# Shaping a minibinder for a bacterial pyridoxamine 5'-phosphate oxidase domain

The target, a bacterial pyridoxamine 5'-phosphate oxidase N-terminal domain-containing protein: MLLPLAAEPFTAPTDRDMLPSERREFVRTHRTCVFGYRRRNDGPAMSIVYYIPTDAGELLVSTMAGRGKARIVERDPKVSLCVLDERWPFAYLQVYADATIDQDRDLAVDVMMAVGGRMSGRPLGDEARPQIRDMCERENRVVIRCRPYSTFATPPRHLHRNDQVNELSHWVSGVMPWDAADPVTG

The starting design, a 92-residue helical minibinder: MSLEDKAVLDEIEDDLQQIVMIAALAVEGIKLTKKEKKKIKELKKKYDKKNKKEFDKLDEKYKKSGDEDIDQFLDDITMLVFEAAAMIPEDV

Folding the sequences together gives this model.
Amino acid sequence: MLLPLAAEPFTAPTDRDMLPSERREFVRTHRTCVFGYRRRNDGPAMSIVYYIPTDAGELLVSTMAGRGKARIVERDPKVSLCVLDERWPFAYLQVYADATIDQDRDLAVDVMMAVGGRMSGRPLGDEARPQIRDMCERENRVVIRCRPYSTFATPPRHLHRNDQVNELSHWVSGVMPWDAADPVTG
Amino acid sequence: MSLEDKAVLDEIEDDLQQIVMIAALAVEGIKLTKKEKKKIKELKKKYDKKNKKEFDKLDEKYKKSGDEDIDQFLDDITMLVFEAAAMIPEDV
């Protein structure tokens, strides 16, 4: 099931690394990312896209079949999503994922309905669905299903004095599996 | 992509970006002025009457190229078309 946009995006802490559950919440509640995918002869290609999270933990991106992102991902399914908080101090989370292309046109329509809701600031009504279906058919839209497996983040270093930065030593090891459990607090 | 074709796509993109920039005020809860509403209507009418057909022709012409930069550019414009349509307030 596609998840609705949260009323408030999660705000990352500034004095410690995000916990695994907080990283999942950060992704679930933000709207856009820099989407990275691997061209053969260049550094990673990148573009800003909306993504739609599912209740199963997938991140869905609309694309046109047989060209561009879809063709590259079919050849090389490793992708990155760098999710940025648009509010100062611009926290970010790098998400590493395996991607597949889903040809289900009904899903592509659902994703574009959800994207339009994020763009307009409120869910689109069902009256928009026929036009969006027509668009998806004309453009041959499909869905990139991104399945996260790990993340990387650090706290914003620029908010701390130099002598405080050493107390943040945990942030230098900010890689976690996507499904990691939060540490048990004593 | 030819210089002439790129110039056409750049103008289409600029027109759509103007719509999105104005419509973003309404999405943020700011009332649009009469001039702003009129500008959106003019640009939307221009797109609907002329630029949509030109964009569709150029997208079809260049989709066979297999060029990853052209594909990204055209995909960005298709999403910008969608964004402009989604953001325009109903009273415009």

The target site has a basic region around Arg39, Arg67, Lys69 and Arg71, and a nonpolar patch around Met112, Val115 and Met119. The binder faces both mainly with helix 3. Every structure and outcome here reflects a model's view of the interface, computed rather than measured in a lab.

Each mutant is made from, and compared with, the best design so far, called the parent sequence. All mutations are in the binder.

## Helix 3 and its flanks

Problem: Is weaker binding expected after changing Ala86 to Val?

Solution: No, better binding is predicted, and Val86 joins the parent sequence. Ala86, in helix 3, touches only target Met119, while valine also reaches Gly116. Glycine leaves room on the target's surface, which the branched side chain probably fills.

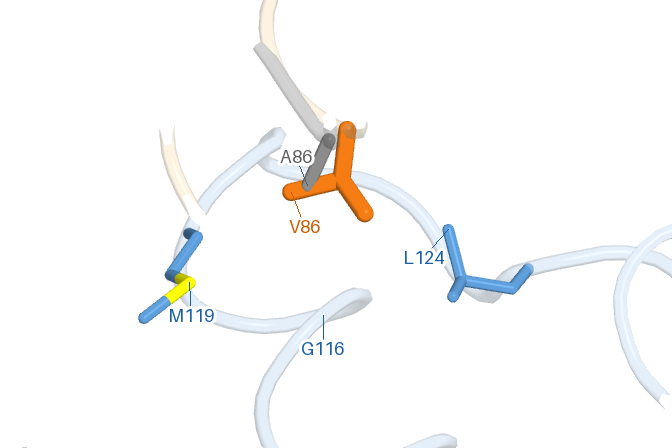
Ala86 to Val near target Gly116 and Met119, with the old side chain gray, the new one orange and target residues blue. Each close-up shows one of several predicted models, with close polar atoms joined by dashes; the text counts only contacts that most of the models share.

Problem: Are Gly66 to Tyr and Asp75 to Trp, together, harmful or helpful?

Solution: Very harmful, by prediction, so neither is kept. Loop residue Gly66 only grazes target Arg71, but Asp75 in helix 3 lies against target Met64 and forms salt bridges with Lys69 and Arg141. The mutant cannot be placed reliably on the target. Lost charge pairing or added bulk could be responsible.

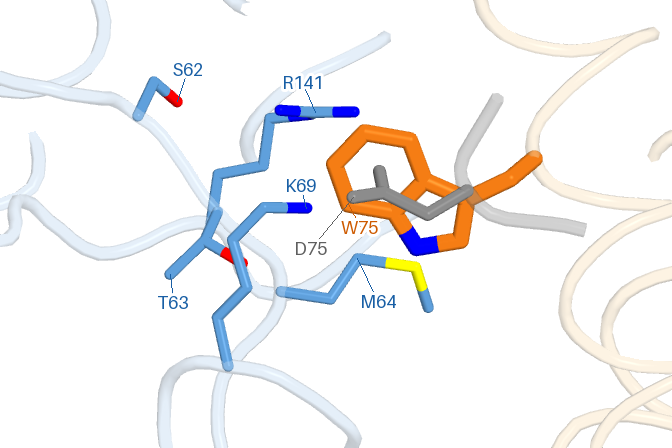
Asp75 to Trp near target Met64, Lys69 and Arg141.

Problem: How would you describe the impact of Thr78 to Phe?

Solution: Positive, the model predicts, and Phe78 is carried forward. This helix 3 position keeps its contact with target Met64 and trades a hydrogen bond to Arg141 for packing against Glu139. The broad ring seems to be worth more than the hydrogen bond.

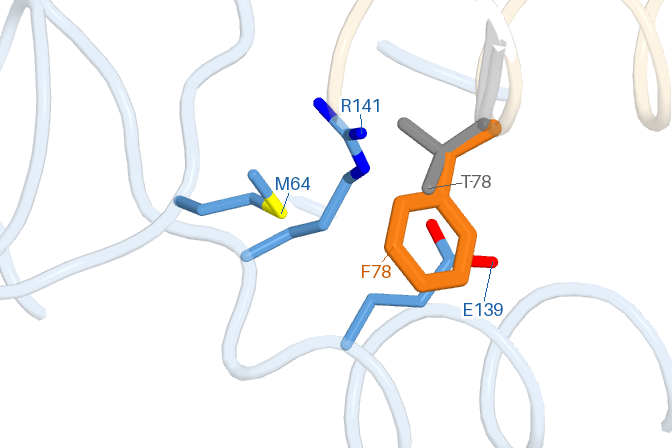
Thr78 to Phe near target Met64, Glu139 and Arg141.

Problem: Does Val27 to Asn compromise predicted binding?

Solution: No, predicted binding roughly matches that of the parent sequence, which stays unchanged. Val27 in helix 1 rests against target Ser120, whereas asparagine hydrogen-bonds to that residue's backbone. Either contact appears to serve.

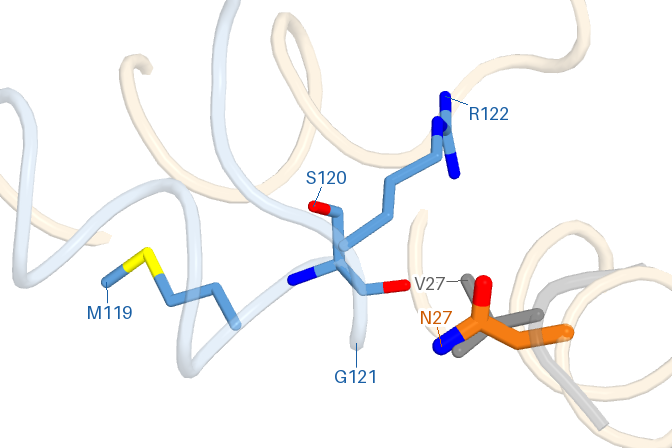
Val27 to Asn near target Ser120.

## Charged and aromatic contacts

Problem: Is the mutant combining Asp69 to Gly and Asp71 to Gly predicted to be affinity-enhancing, affinity-reducing or neutral?

Solution: It is predicted to be strongly affinity-reducing and is dropped. In the parent sequence, Asp69 pairs with target Arg39, while Asp71 pairs with Arg67 and Arg71 and hydrogen-bonds to the backbone of Gly68. The mutant has no dependable bound structure. The glycines remove those charges and may also loosen helix 3.

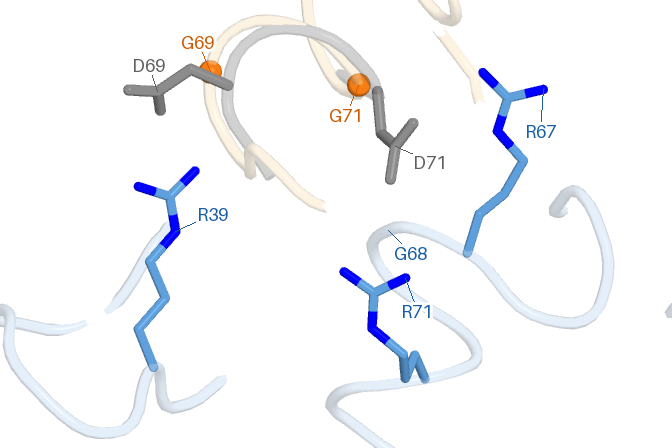
Asp69 to Gly and Asp71 to Gly, overlaid on the parent's pose, near target Arg39, Arg67, Gly68 and Arg71.

Problem: Would ordering Lys63 to Arg with Phe78 to Ile be expected to give me a better binder?

Solution: No, a worse one is expected, so the parent sequence stands. Lys63 in helix 2 just brushes target Arg67, and arginine puts a like charge close to it. Ile78 keeps target Met64 but loses Glu139. Binder Asp75 also trades its salt bridges with target Lys69 and Arg141 for one with Arg67, which binder Asp71 loses. Either mutation could explain the decline.

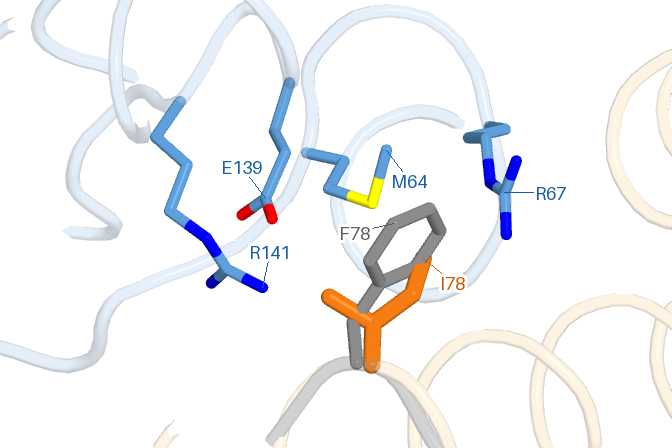
Phe78 to Ile near target Met64 and Glu139.

Problem: Is weaker binding expected after changing Phe82 to Asn?

Solution: Yes, far weaker binding is predicted, and Phe82 stays. From helix 3, its ring nestles among target Met112, Val115, Gly116, Met119, Ile132 and Met135. With asparagine the model settles on no clear complex. A small polar amide is probably a poor filling for this greasy pocket.

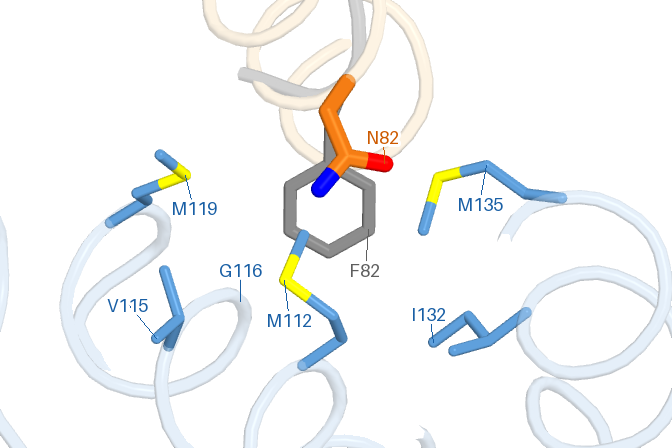
Phe82 to Asn, overlaid on the parent's pose, near target Met112, Val115, Met119, Ile132 and Met135.

## Positions on and off the binding face

Problem: Are Ser2 to Asn and Leu25 to Lys, together, harmful or helpful?

Solution: Helpful, by prediction, and both enter the parent sequence. Neither position 2, in the N-terminal loop, nor position 25, in helix 1, touches the target consistently before or after. The contacts do not explain the gain, and neither mutation can be credited alone.

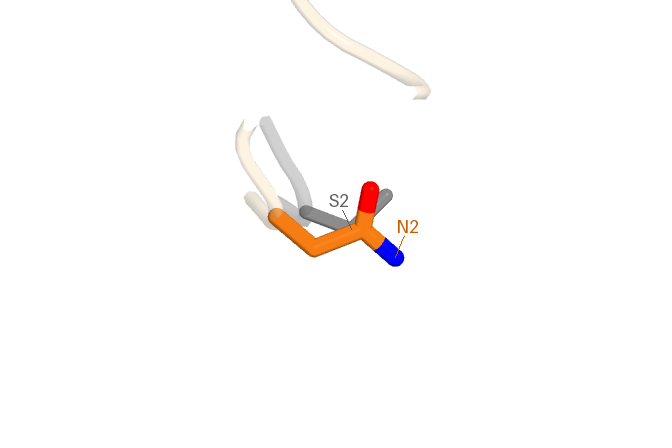
Ser2 to Asn, with no target residue close enough to draw.

Problem: How would you describe the impact of Asp59 to Ile with Asp71 to Tyr?

Solution: Strongly negative, the model predicts, and both are discarded. Asp59 in helix 2 forms a salt bridge with target Arg67, and Asp71 sits against Gly68, hydrogen-bonded to its backbone. The mutant's placement is uncertain. Losing acids beside a basic region may hurt, as may crowding from tyrosine.

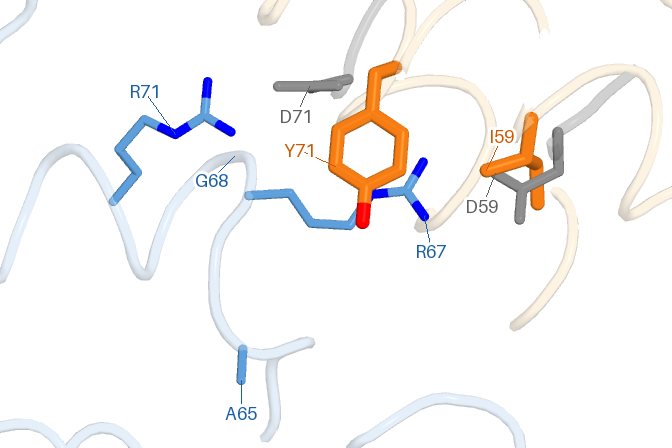
Asp59 to Ile and Asp71 to Tyr, overlaid on the parent's pose, near target Arg67, Gly68 and Arg71.

Problem: Does returning Val86 to Ala compromise predicted binding?

Solution: Yes, severely in the prediction, so valine remains. Alanine keeps target Met119 but loses Gly116, supporting the idea that valine fills space there. Farther along the helix, binder Gln72 exchanges its hydrogen bond to the target Met46 backbone for one to Lys69, so the effect may extend beyond position 86.

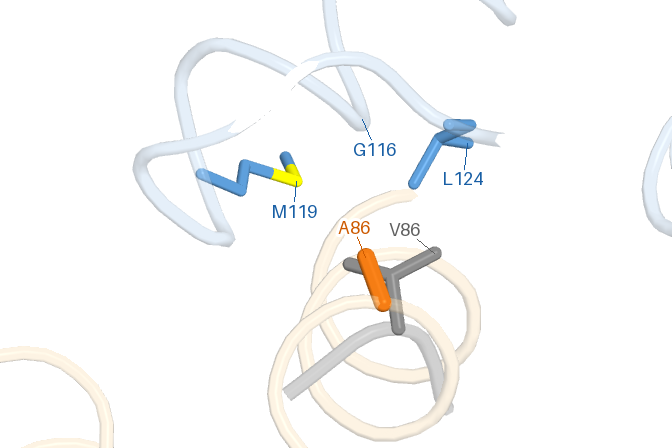
Val86 to Ala near target Gly116 and Met119.

Problem: Is the mutant combining Gln72 to Met and Glu83 to Ile predicted to be affinity-enhancing, affinity-reducing or neutral?

Solution: It is computed to be strongly affinity-reducing and is set aside. In helix 3, Gln72 hydrogen-bonds to the target Met46 backbone, and Glu83 leans on Met119. No trustworthy complex emerges for the mutant. Methionine cannot replace that hydrogen bond, though isoleucine may share the blame.

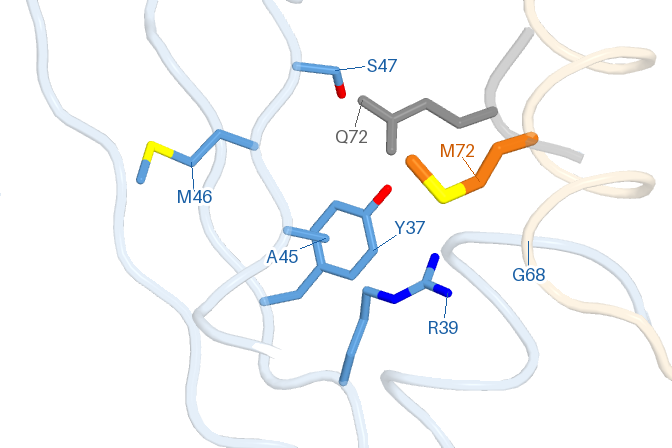
Gln72 to Met near target Tyr37, Arg39 and Met46.

Problem: Would ordering Ala7 to Val with Phe73 to Leu be expected to give me a better binder?

Solution: No, an equivalent one is expected, and neither is adopted. Position 7 in helix 1 and position 73 in helix 3 make no lasting target contact in either form, which may be why these nonpolar swaps are tolerated.

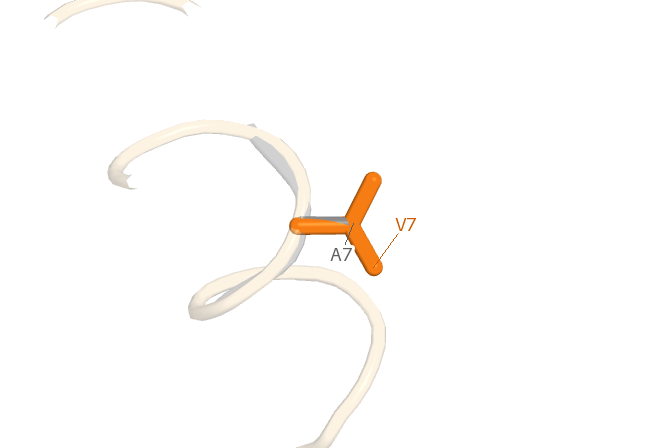
Ala7 to Val, with no target residue close enough to draw.

## Helix 3 packing and the helix 2 surface

Problem: Is weaker binding expected after changing Asp71 to Met and Met79 to Lys?

Solution: Yes, much weaker binding is predicted, and both are rejected. In the parent sequence, Asp71 holds the target Gly68 backbone and Met79 meets target Met112. The mutant cannot be positioned with confidence. Plausibly, methionine forfeits a hydrogen bond while lysine brings a charge to nonpolar surface.

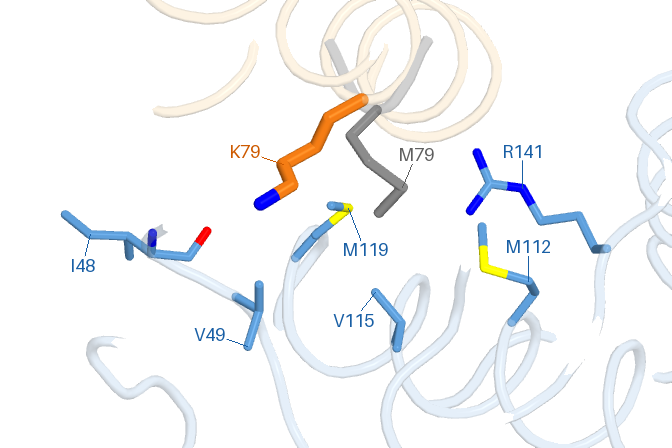
Met79 to Lys, overlaid on the parent's pose, near target Met112, Val115 and Met119.

Problem: Is Phe82 to Leu harmful or helpful?

Solution: Harmful, by prediction, though less so than asparagine, and Phe82 is retained. Leucine still touches target Met112, Val115, Met119 and Met135 but misses Gly116 and Ile132. Binder Asp56 gains a salt bridge with target Arg138, while binder Gln72 loses its hydrogen bond to target Met46. The pocket seems to need size as well as nonpolar character.

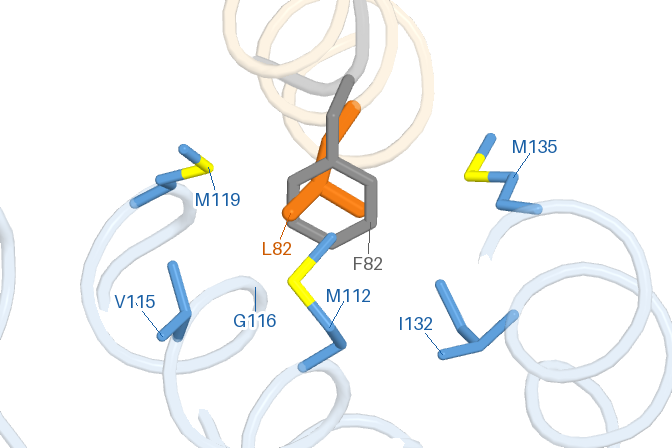
Phe82 to Leu near target Met112, Val115, Gly116, Met119, Ile132 and Met135.

Problem: How would you describe the impact of Phe78 to Leu?

Solution: Negative, the model predicts, so Phe78 stays. Leucine touches target Met64 and Glu139 just as phenylalanine does, so those partners alone do not explain the decline. Binder Asp75 switches from target Lys69 to Arg67, much as in the Ile78 mutant. The flat ring may seat the helix better than these aliphatic side chains.

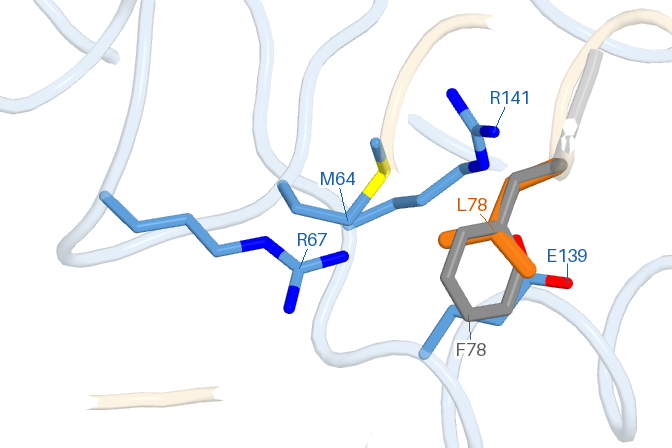
Phe78 to Leu near target Met64 and Glu139.

Problem: Does Lys64 to Asp compromise predicted binding?

Solution: No, predicted binding is about the same, and the parent sequence is kept. This helix 2 position has no persistent target contact with either residue, so reversing its charge probably matters little.

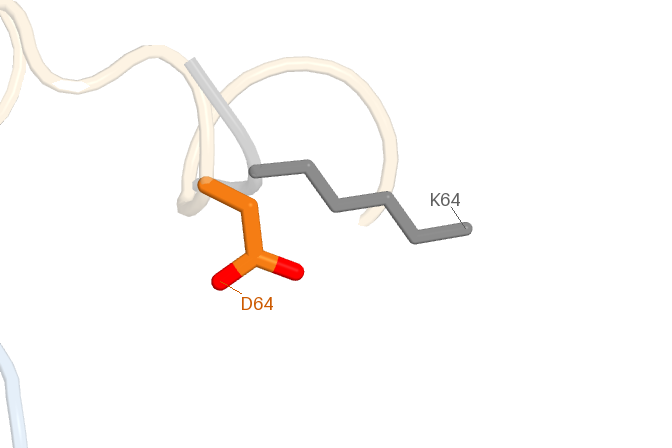
Lys64 to Asp, with no target residue close enough to draw.

## What the target wants

The best design carries Ser2 to Asn, Leu25 to Lys, Thr78 to Phe and Ala86 to Val. Its interface is confidently modelled, and it is predicted to bind far better than the starting design.

Its sequence: MNLEDKAVLDEIEDDLQQIVMIAAKAVEGIKLTKKEKKKIKELKKKYDKKNKKEFDKLDEKYKKSGDEDIDQFLDDIFMLVFEAAVMIPEDV

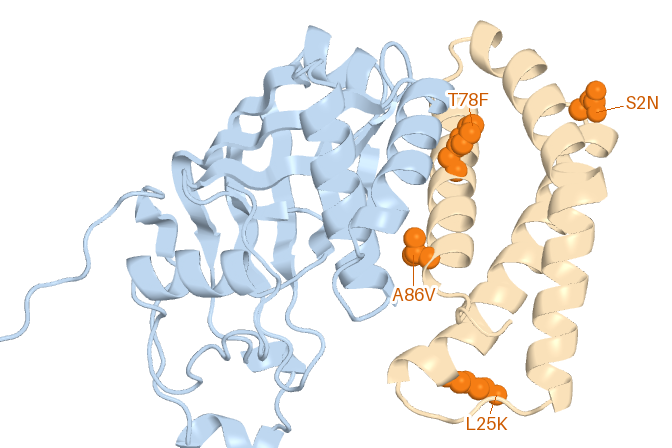
The whole final complex, with the target pale blue, the binder pale orange and side chains that differ from the start as orange spheres.

The predictions favor a helix 3 with well-fitted nonpolar side chains: Phe82 in the methionine-rich pocket, Phe78 against target Met64 and Glu139, and Val86 over target Gly116 and Met119. They disfavor smaller residues at all three positions, especially a polar one at 82.

They also favor keeping acidic Asp59, Asp69, Asp71 and Asp75 toward the target's basic region, Gln72 at the target Met46 backbone, and Met79 and Glu83 beside the nonpolar patch. These residues are changed only in double mutants, so their individual importance is uncertain, but mutants that replace these acids with glycine or bulky uncharged residues all fare far worse. Binder positions 7, 27, 64 and 73 tolerate the substitutions tried.